# Shaping a minibinder against a TetR family regulator

A tyrosine sits on a helix of our target, with a lysine next door and another a turn away. It offers a binder both a ring to lean on and a hydroxyl for hydrogen bonding. The target is a bacterial TetR family transcriptional regulator, and we begin with a helical minibinder of 94 residues.

Here is the target: MAFTDYETEQLHKALLKETRRCAVTLGMKKTSVDQLTKAIGIAKGSFYKFYESKEMAFFAVLESIHSELYGVADHALSEANGLPPSERAAEAVLAVCRRLSDTGDMVFIENDAKLLLQRLPEDVKNVHYHDDETHIRQLLEKYDLVPSRGISLAAATVRGLILTISHKEQIGELYPQVLETLVYGACRELFK

And here is the starting design: QSLFELGREFRALVKQILEILEKNGITDPEVLEAMELYIYTQMPDIDDEDLPDEVKEAKLAALLAEFEGMSADELVVLAKKAYEQRQAELAANQ

Modelled complex:
Amino acid sequence: MAFTDYETEQLHKALLKETRRCAVTLGMKKTSVDQLTKAIGIAKGSFYKFYESKEMAFFAVLESIHSELYGVADHALSEANGLPPSERAAEAVLAVCRRLSDTGDMVFIENDAKLLLQRLPEDVKNVHYHDDETHIRQLLEKYDLVPSRGISLAAATVRGLILTISHKEQIGELYPQVLETLVYGACRELFK
Amino acid sequence: QSLFELGREFRALVKQILEILEKNGITDPEVLEAMELYIYTQMPDIDDEDLPDEVKEAKLAALLAEFEGMSADELVVLAKKAYEQRQAELAANQ
Repeated sequence: MAFTDYETEQLHKALLKETRRCAVTLGMKKTSVDQLTKAIGIAKGSFYKFYESKEMAFFAVLESIHSELYGVADHALSEANGLPPSERAAEAVLAVCRRLSDTGDMVFIENDAKLLLQRLPEDVKNVHYHDDETHIRQLLEKYDLVPSRGISLAAATVRGLILTISHKEQIGELYPQVLETLVYGACRELFK
Repeated sequence: QSLFELGREFRALVKQILEILEKNGITDPEVLEAMELYIYTQMPDIDDEDLPDEVKEAKLAALLAEFEGMSADELVVLAKKAYEQRQAELAANQ
């Protein structure tokens, strides 16, 4: 079957969407290219038109999740106008954490991200990390938020806060208040 | 050579084959897409988690070498065959 440019773009979007659904259910190791292509109605060989490997498709999922989280943060910052800088930042971090908790994306991030990054070539990984810092910097500049101890510490602290999501059952039923306490405390330090 | 590097080389080779076909009179998008699909259907199961990387690398390298060894005339014949096979498959699904 010959596909137009529009049809090719729609198949790419469908493949990414199905890959993401599998990422939060089966996980990368238990998802096959055959399963992905059957789910969207294309031949297995057509997968490689879009991605060099299964790992590259799951990397695209990871990047899609990051893009969505930047959008969530952007929206929360716009809604938090009038708050002091540290509280405005805290609301954005909370929105991101709540989104990750609600979507189940942490299952993919925690279980597969390390293996995925081990399998990816260094040039792919380096572009990914550079783009993430650039997006965070642009977002902070947009809302005039200046991290007093630098962007690198702020980003690392937020990653640490996000990791607590995987331990919410160990923390117990107070986890929502614990998360709020941790995020607000951290942001008061990061945006003095 | 890593599996990832071989995969990149294979994708580059597919693009080169399509360019060779165009230079040799195969300009119909349906024929070119049938050939592209045919080539990619030959991919070994490189995402099989139970297969050692060395085996996957050897199979992909062998496939790459097979297509690299084909002349323009052989590629044209194969593209026409892939197209005829694709058209027969589509007709059977009506």

Every structure and binding effect that follows is computed, and none has been measured. Our tyrosine is the target's Tyr48, and all substitutions are in the binder. Each is compared with the current lead, the best design so far.

## Round 1: M43K

We start on the binder's second helix, where Met43 rests against the target's Tyr48. Lysine is predicted to be tolerated, and the current lead stays. Lys43 touches the same ring, probably because its carbon chain can stand in for methionine. Elsewhere, the binder's Asp48 gains a hydrogen bond to the target's backbone while Glu49 loses its salt bridges.

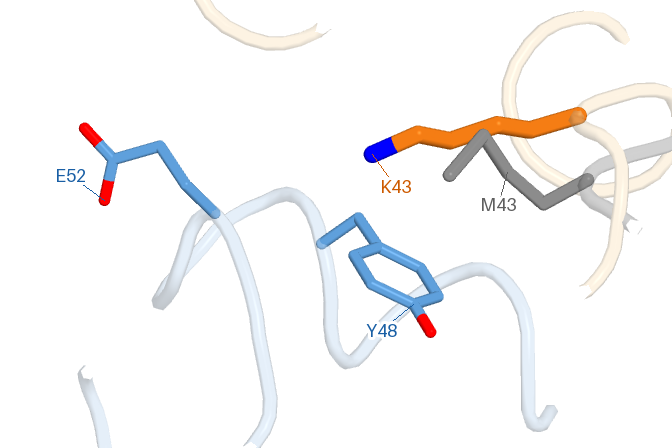
M43K beside Tyr48 and Glu52, with the old side chain gray, the new one orange and target residues blue. In every panel, a dashed line is a polar contact in that particular model; the text follows the consensus of the predictions, so the two can differ.

## Round 2: D47H

The binder's Asp47 hydrogen bonds to the target's Tyr48 and Val33 backbone, and lies against Val33 and Lys54. With histidine here, predicted affinity decreases sharply. No reliable complex emerges, so we can only infer that the bulkier ring cannot reproduce the carboxylate's hydrogen bonds.

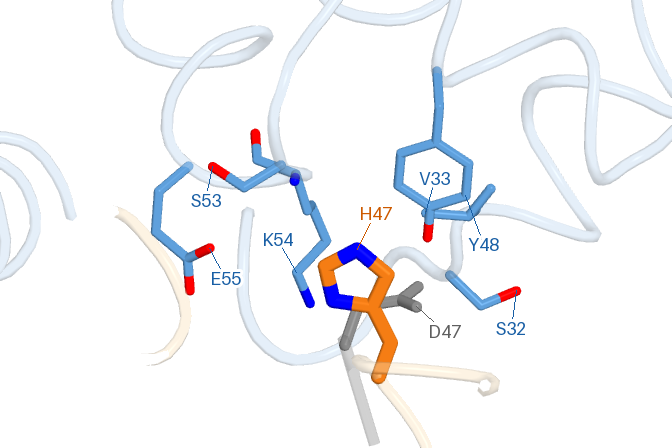
D47H among target residues including Val33, Tyr48 and Lys54.

## Round 3: E36A

Glu36, on the same binder helix, lies along the target's Lys49 and forms a salt bridge with it. The alanine variant is expected to be a much weaker binder. Its placement is uncertain, but a methyl group has neither the charge nor the reach that the lysine seems to require.

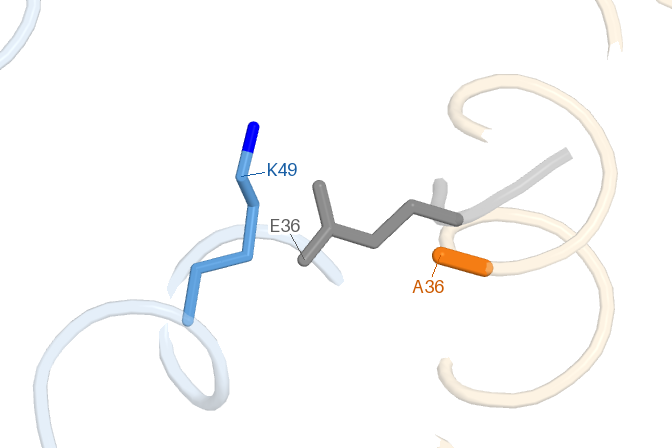
E36A facing the target's Lys49.

## Round 4: E36V

Now valine replaces Glu36, the partner of the target's Lys49. This substitution is predicted to be severely damaging, and it leaves no dependable bound arrangement. Extra hydrophobic bulk apparently cannot replace the salt bridge, and valine's poor fit to helices may add to the cost. Glutamate stays.

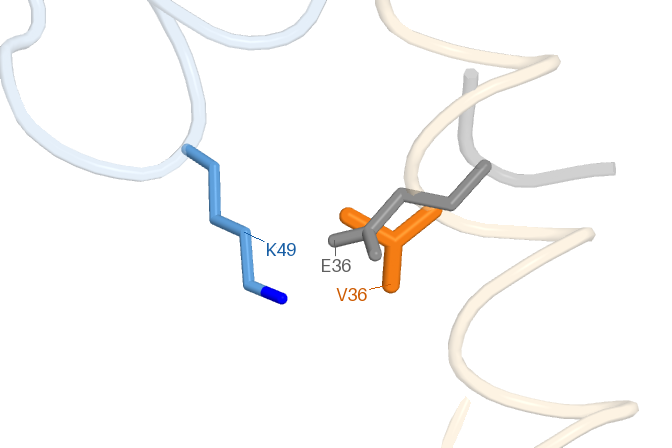
E36V next to the target's Lys49.

## Round 5: D45Y

The binder's Asp45 forms a salt bridge with the target's Lys44. Put tyrosine there, and predicted binding is greatly reduced. There is no trustworthy structure to inspect, so the cause could be the lost charge, the large ring, or both.

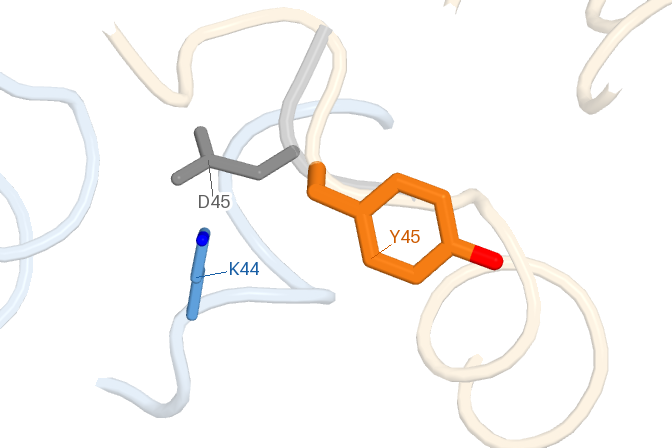
D45Y with the target's Lys44.

## Round 6: D47I

We return to Asp47, with its hydrogen bonds to the target's Val33 and Tyr48, and try isoleucine. The design is predicted to bind far worse and cannot be placed with confidence. Neither histidine nor isoleucine substitutes here, which suggests a need for a small, negatively charged hydrogen bond acceptor.

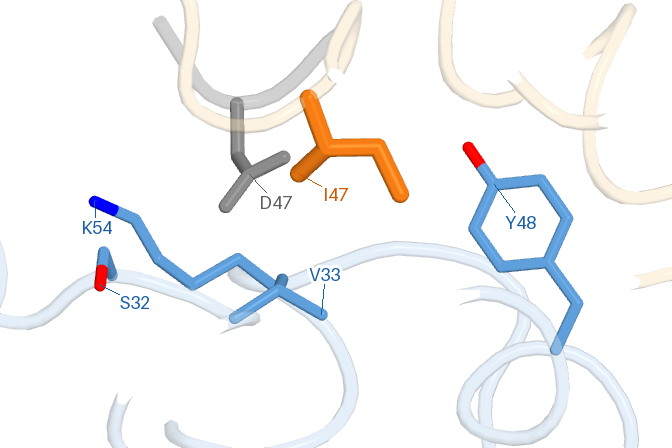
D47I amid the target's Ser32, Val33, Tyr48 and Lys54.

## Round 7: F4M

Over on the binder's first helix, Phe4 sits against the target's Met56 and Pro121. Methionine is predicted to be advantageous, and this design becomes the current lead.

Met4 itself only grazes the target's Ser53, so its own contacts do not explain the gain. Farther away, the binder's Asp45 settles against target Lys44, and Asp47 adds a backbone hydrogen bond to target Tyr48, though some other contacts lapse. Perhaps a flexible side chain lets the second helix seat better.

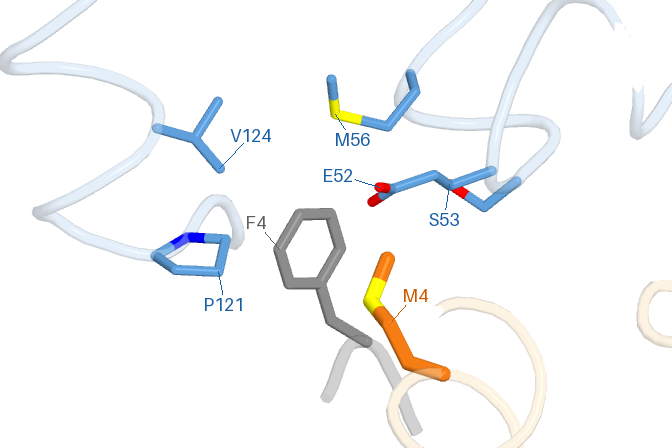
F4M near target residues including Ser53, Met56 and Pro121.

## Round 8: E33D

In the current lead, Glu33 touches the target's Thr4, hydrogen bonds to Thr8 and sits near the like charge of Glu7. Shortening it to aspartate leaves predicted binding essentially unchanged, and we keep glutamate. Asp33 retains only the Thr4 contact, while the binder's Arg86 gains a salt bridge to target Glu7. The losses and gains plausibly cancel.

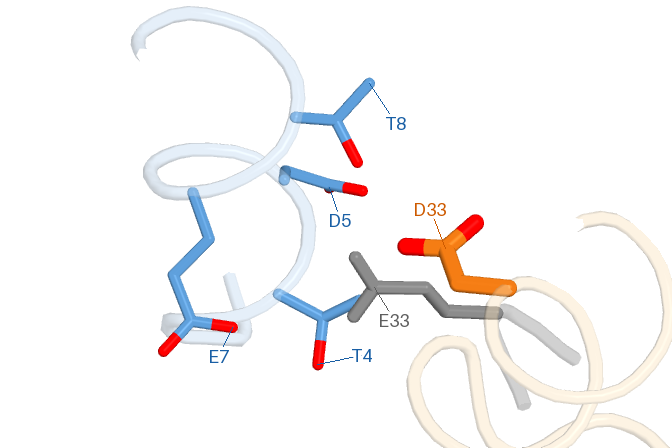
E33D beside the target's Thr4, Asp5, Glu7 and Thr8.

## Round 9: M43K

Lysine comes up again at position 43, this time with Met4 in place and with Met43 touching the target's Gly45 and Tyr48. Predicted affinity decreases, so methionine remains.

Lys43 still meets Tyr48 and adds a hydrogen bond to the backbone of target Glu52. But the binder shifts, and its Tyr40, Asp45 and Ile46 lose packing against the target's Lys49, Lys44 and Tyr48, respectively. Since the same substitution is neutral in round 1, its effect seems to depend on how the rest of the binder sits.

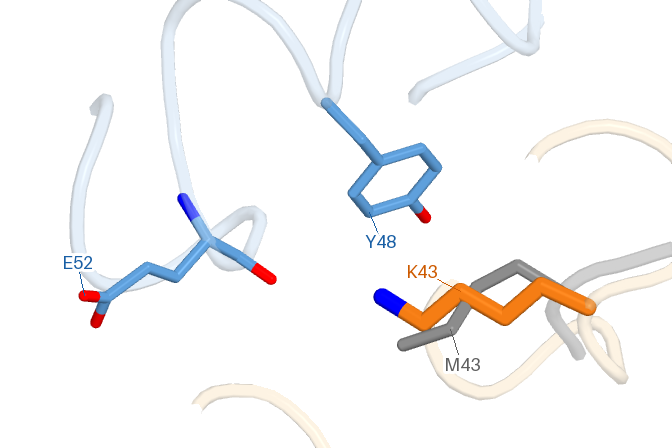
M43K with the target's Tyr48 and Glu52, the old binder superimposed on the new pose.

## Round 10: R8Q

Arg8 of the binder leans on the target's Glu52 and pairs with its charge. Glutamine is predicted to bind about equally well and is not carried forward. Gln8 scarcely reaches Glu52, suggesting that this salt bridge adds little, or that a new contact between binder Thr41 and target Ala43 compensates.

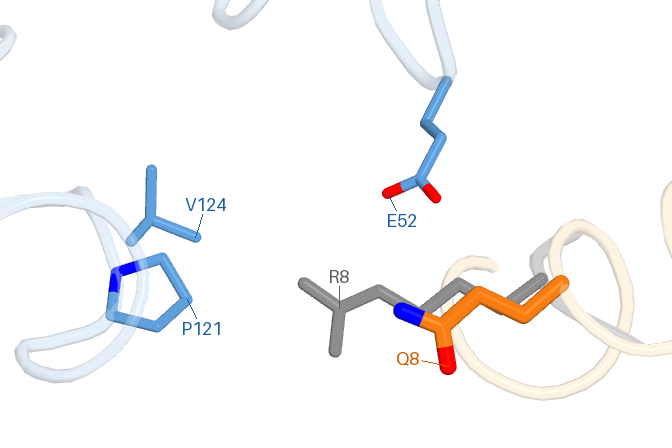
R8Q near the target's Glu52, Pro121 and Val124.

## Round 11: Y40Q

The binder has its own tyrosine, Tyr40, lying against the target's Tyr48 and Lys49. Changing it to glutamine is predicted to be highly damaging. No convincing complex results, probably because a flexible amide cannot supply the broad packing surface of a ring.

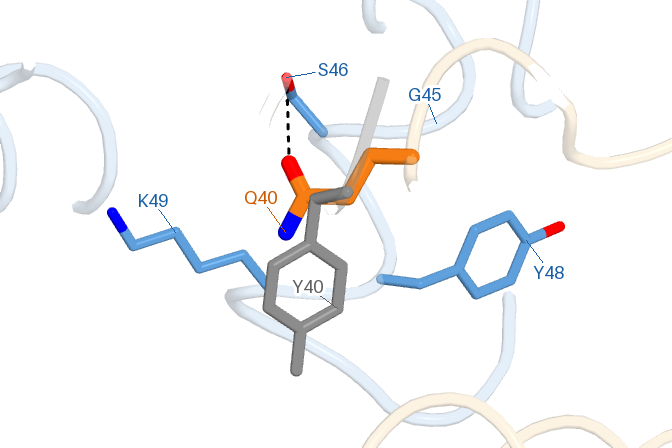
Y40Q among the target's Gly45, Ser46, Tyr48 and Lys49.

## Round 12: P29L

Pro29, early in the binder's second helix, just brushes the target's Thr4. With leucine, predicted binding is about the same, and the current lead stands. Leu29 makes the same glancing contact, so this position is probably too peripheral to matter much.

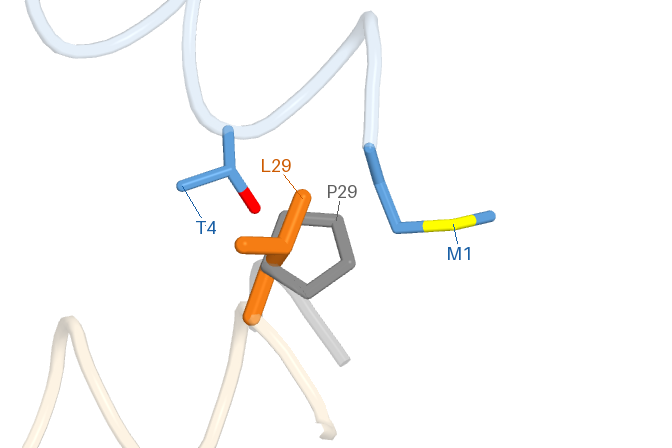
P29L beside the target's Met1 and Thr4.

## Round 13: P44A

Another proline, Pro44, lies later in that helix and makes only faint contact with the target's Tyr48. With alanine, predicted affinity increases greatly. The current lead now carries both F4M and P44A.

Ala44 nestles against the target's Val33, Lys44 and Tyr48, and the binder repositions. Its Glu33 gains a salt bridge to target Lys49, and its Leu3 and Leu37 meet target Glu55 and Gly45, although some earlier packing is lost. Proline lacks the backbone NH that a helix uses for hydrogen bonding, so alanine may permit a more regular helix while being small enough for a close approach.

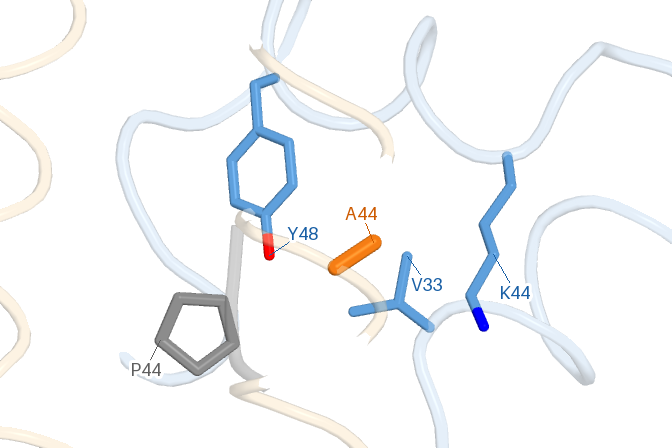
P44A with the target's Val33, Lys44 and Tyr48, the old binder overlaid on the new pose.

## Round 14: Y40R

In this arrangement, the binder's Tyr40 covers the target's Gly45 and Tyr48. The arginine variant is expected to be a far weaker binder, so tyrosine stays.

Arg40 reaches the same partners, but the binder's Glu36 loses its packing and salt bridge with target Lys49, and Leu37 leaves target Ser46. Taken with the glutamine result, this suggests that the ring's shape matters, perhaps by holding neighbouring contacts in place.

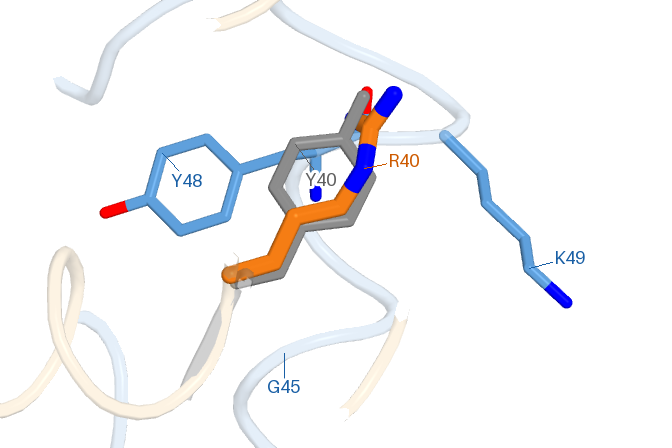
Y40R facing the target's Gly45, Tyr48 and Lys49.

## Round 15: E54Q

On the binder's third helix, Glu54 lightly touches the target's Arg119. Removing its charge with glutamine is predicted to be tolerated, without displacing the current lead. Gln54 has no persistent partner on the target, and there was probably little to lose.

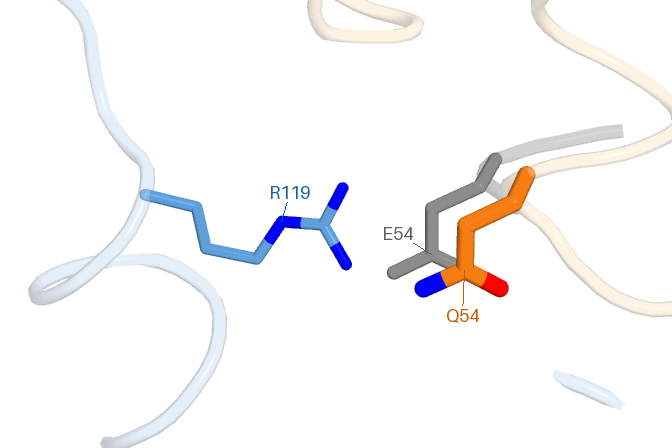
E54Q near the target's Arg119.

## Round 16: D53Q

The binder's Asp53 forms a salt bridge with the target's Arg119 but also lies near its negatively charged Glu55. Predicted binding is effectively unchanged with glutamine, and aspartate is kept. Gln53 hydrogen bonds to Arg119, so relief from repulsion may offset the lost charge pair.

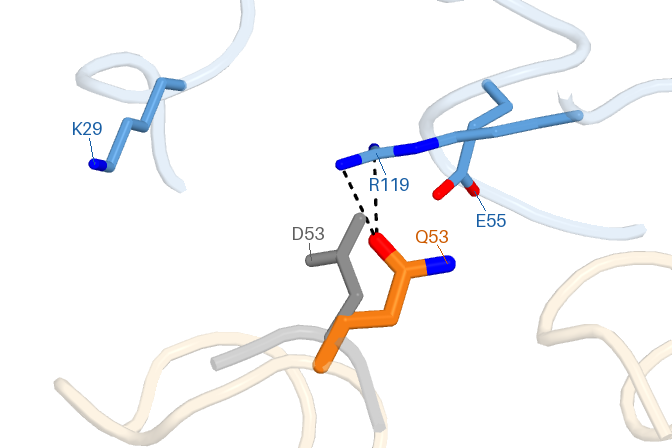
D53Q with the target's Lys29, Glu55 and Arg119.

## What this target wants from a binder

The best design overall comes from round 13. It carries F4M and P44A, has a confidently modelled interface, and is predicted to bind far better than the start.

Here is its sequence: QSLMELGREFRALVKQILEILEKNGITDPEVLEAMELYIYTQMADIDDEDLPDEVKEAKLAALLAEFEGMSADELVVLAKKAYEQRQAELAANQ

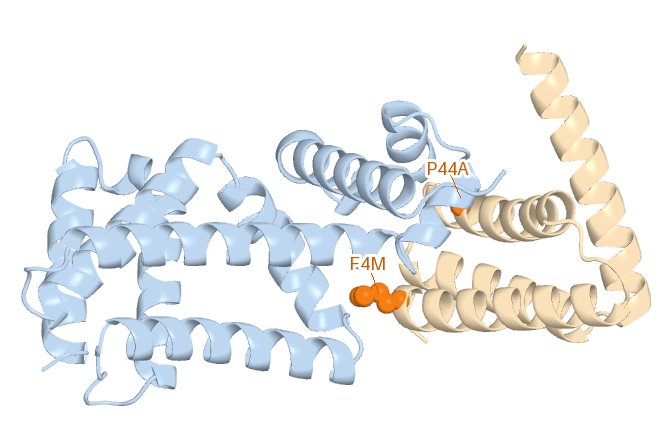
The whole final complex, with the target pale blue, the binder pale orange and the substituted Met4 and Ala44 side chains as orange spheres.

The predictions favor a helix fitted closely around the target's Tyr48, with an aromatic ring at binder position 40, methionine at 43 and a small, helix-friendly alanine at 44. They also prefer methionine to phenylalanine at position 4, which ends up against a target patch including Met56, Leu120 and Pro121.

Around that core, they favor acidic side chains: Glu36 for the target's Lys49, Asp45 for its Lys44, and Asp47 for a hydrogen bond to its Tyr48. The binder's Asp48 also engages target Lys44 and the backbone of Val33 and Asp34, though no substitution tests it. Binder positions 8, 29, 33, 53 and 54 each accept the one alternative tried, so not every salt bridge appears equally valuable.

What the predictions discourage is giving up the carboxylates at 36, 45 or 47, trading the ring at 40 for a flexible polar chain, keeping proline at 44, or placing lysine at 43 alongside Met4.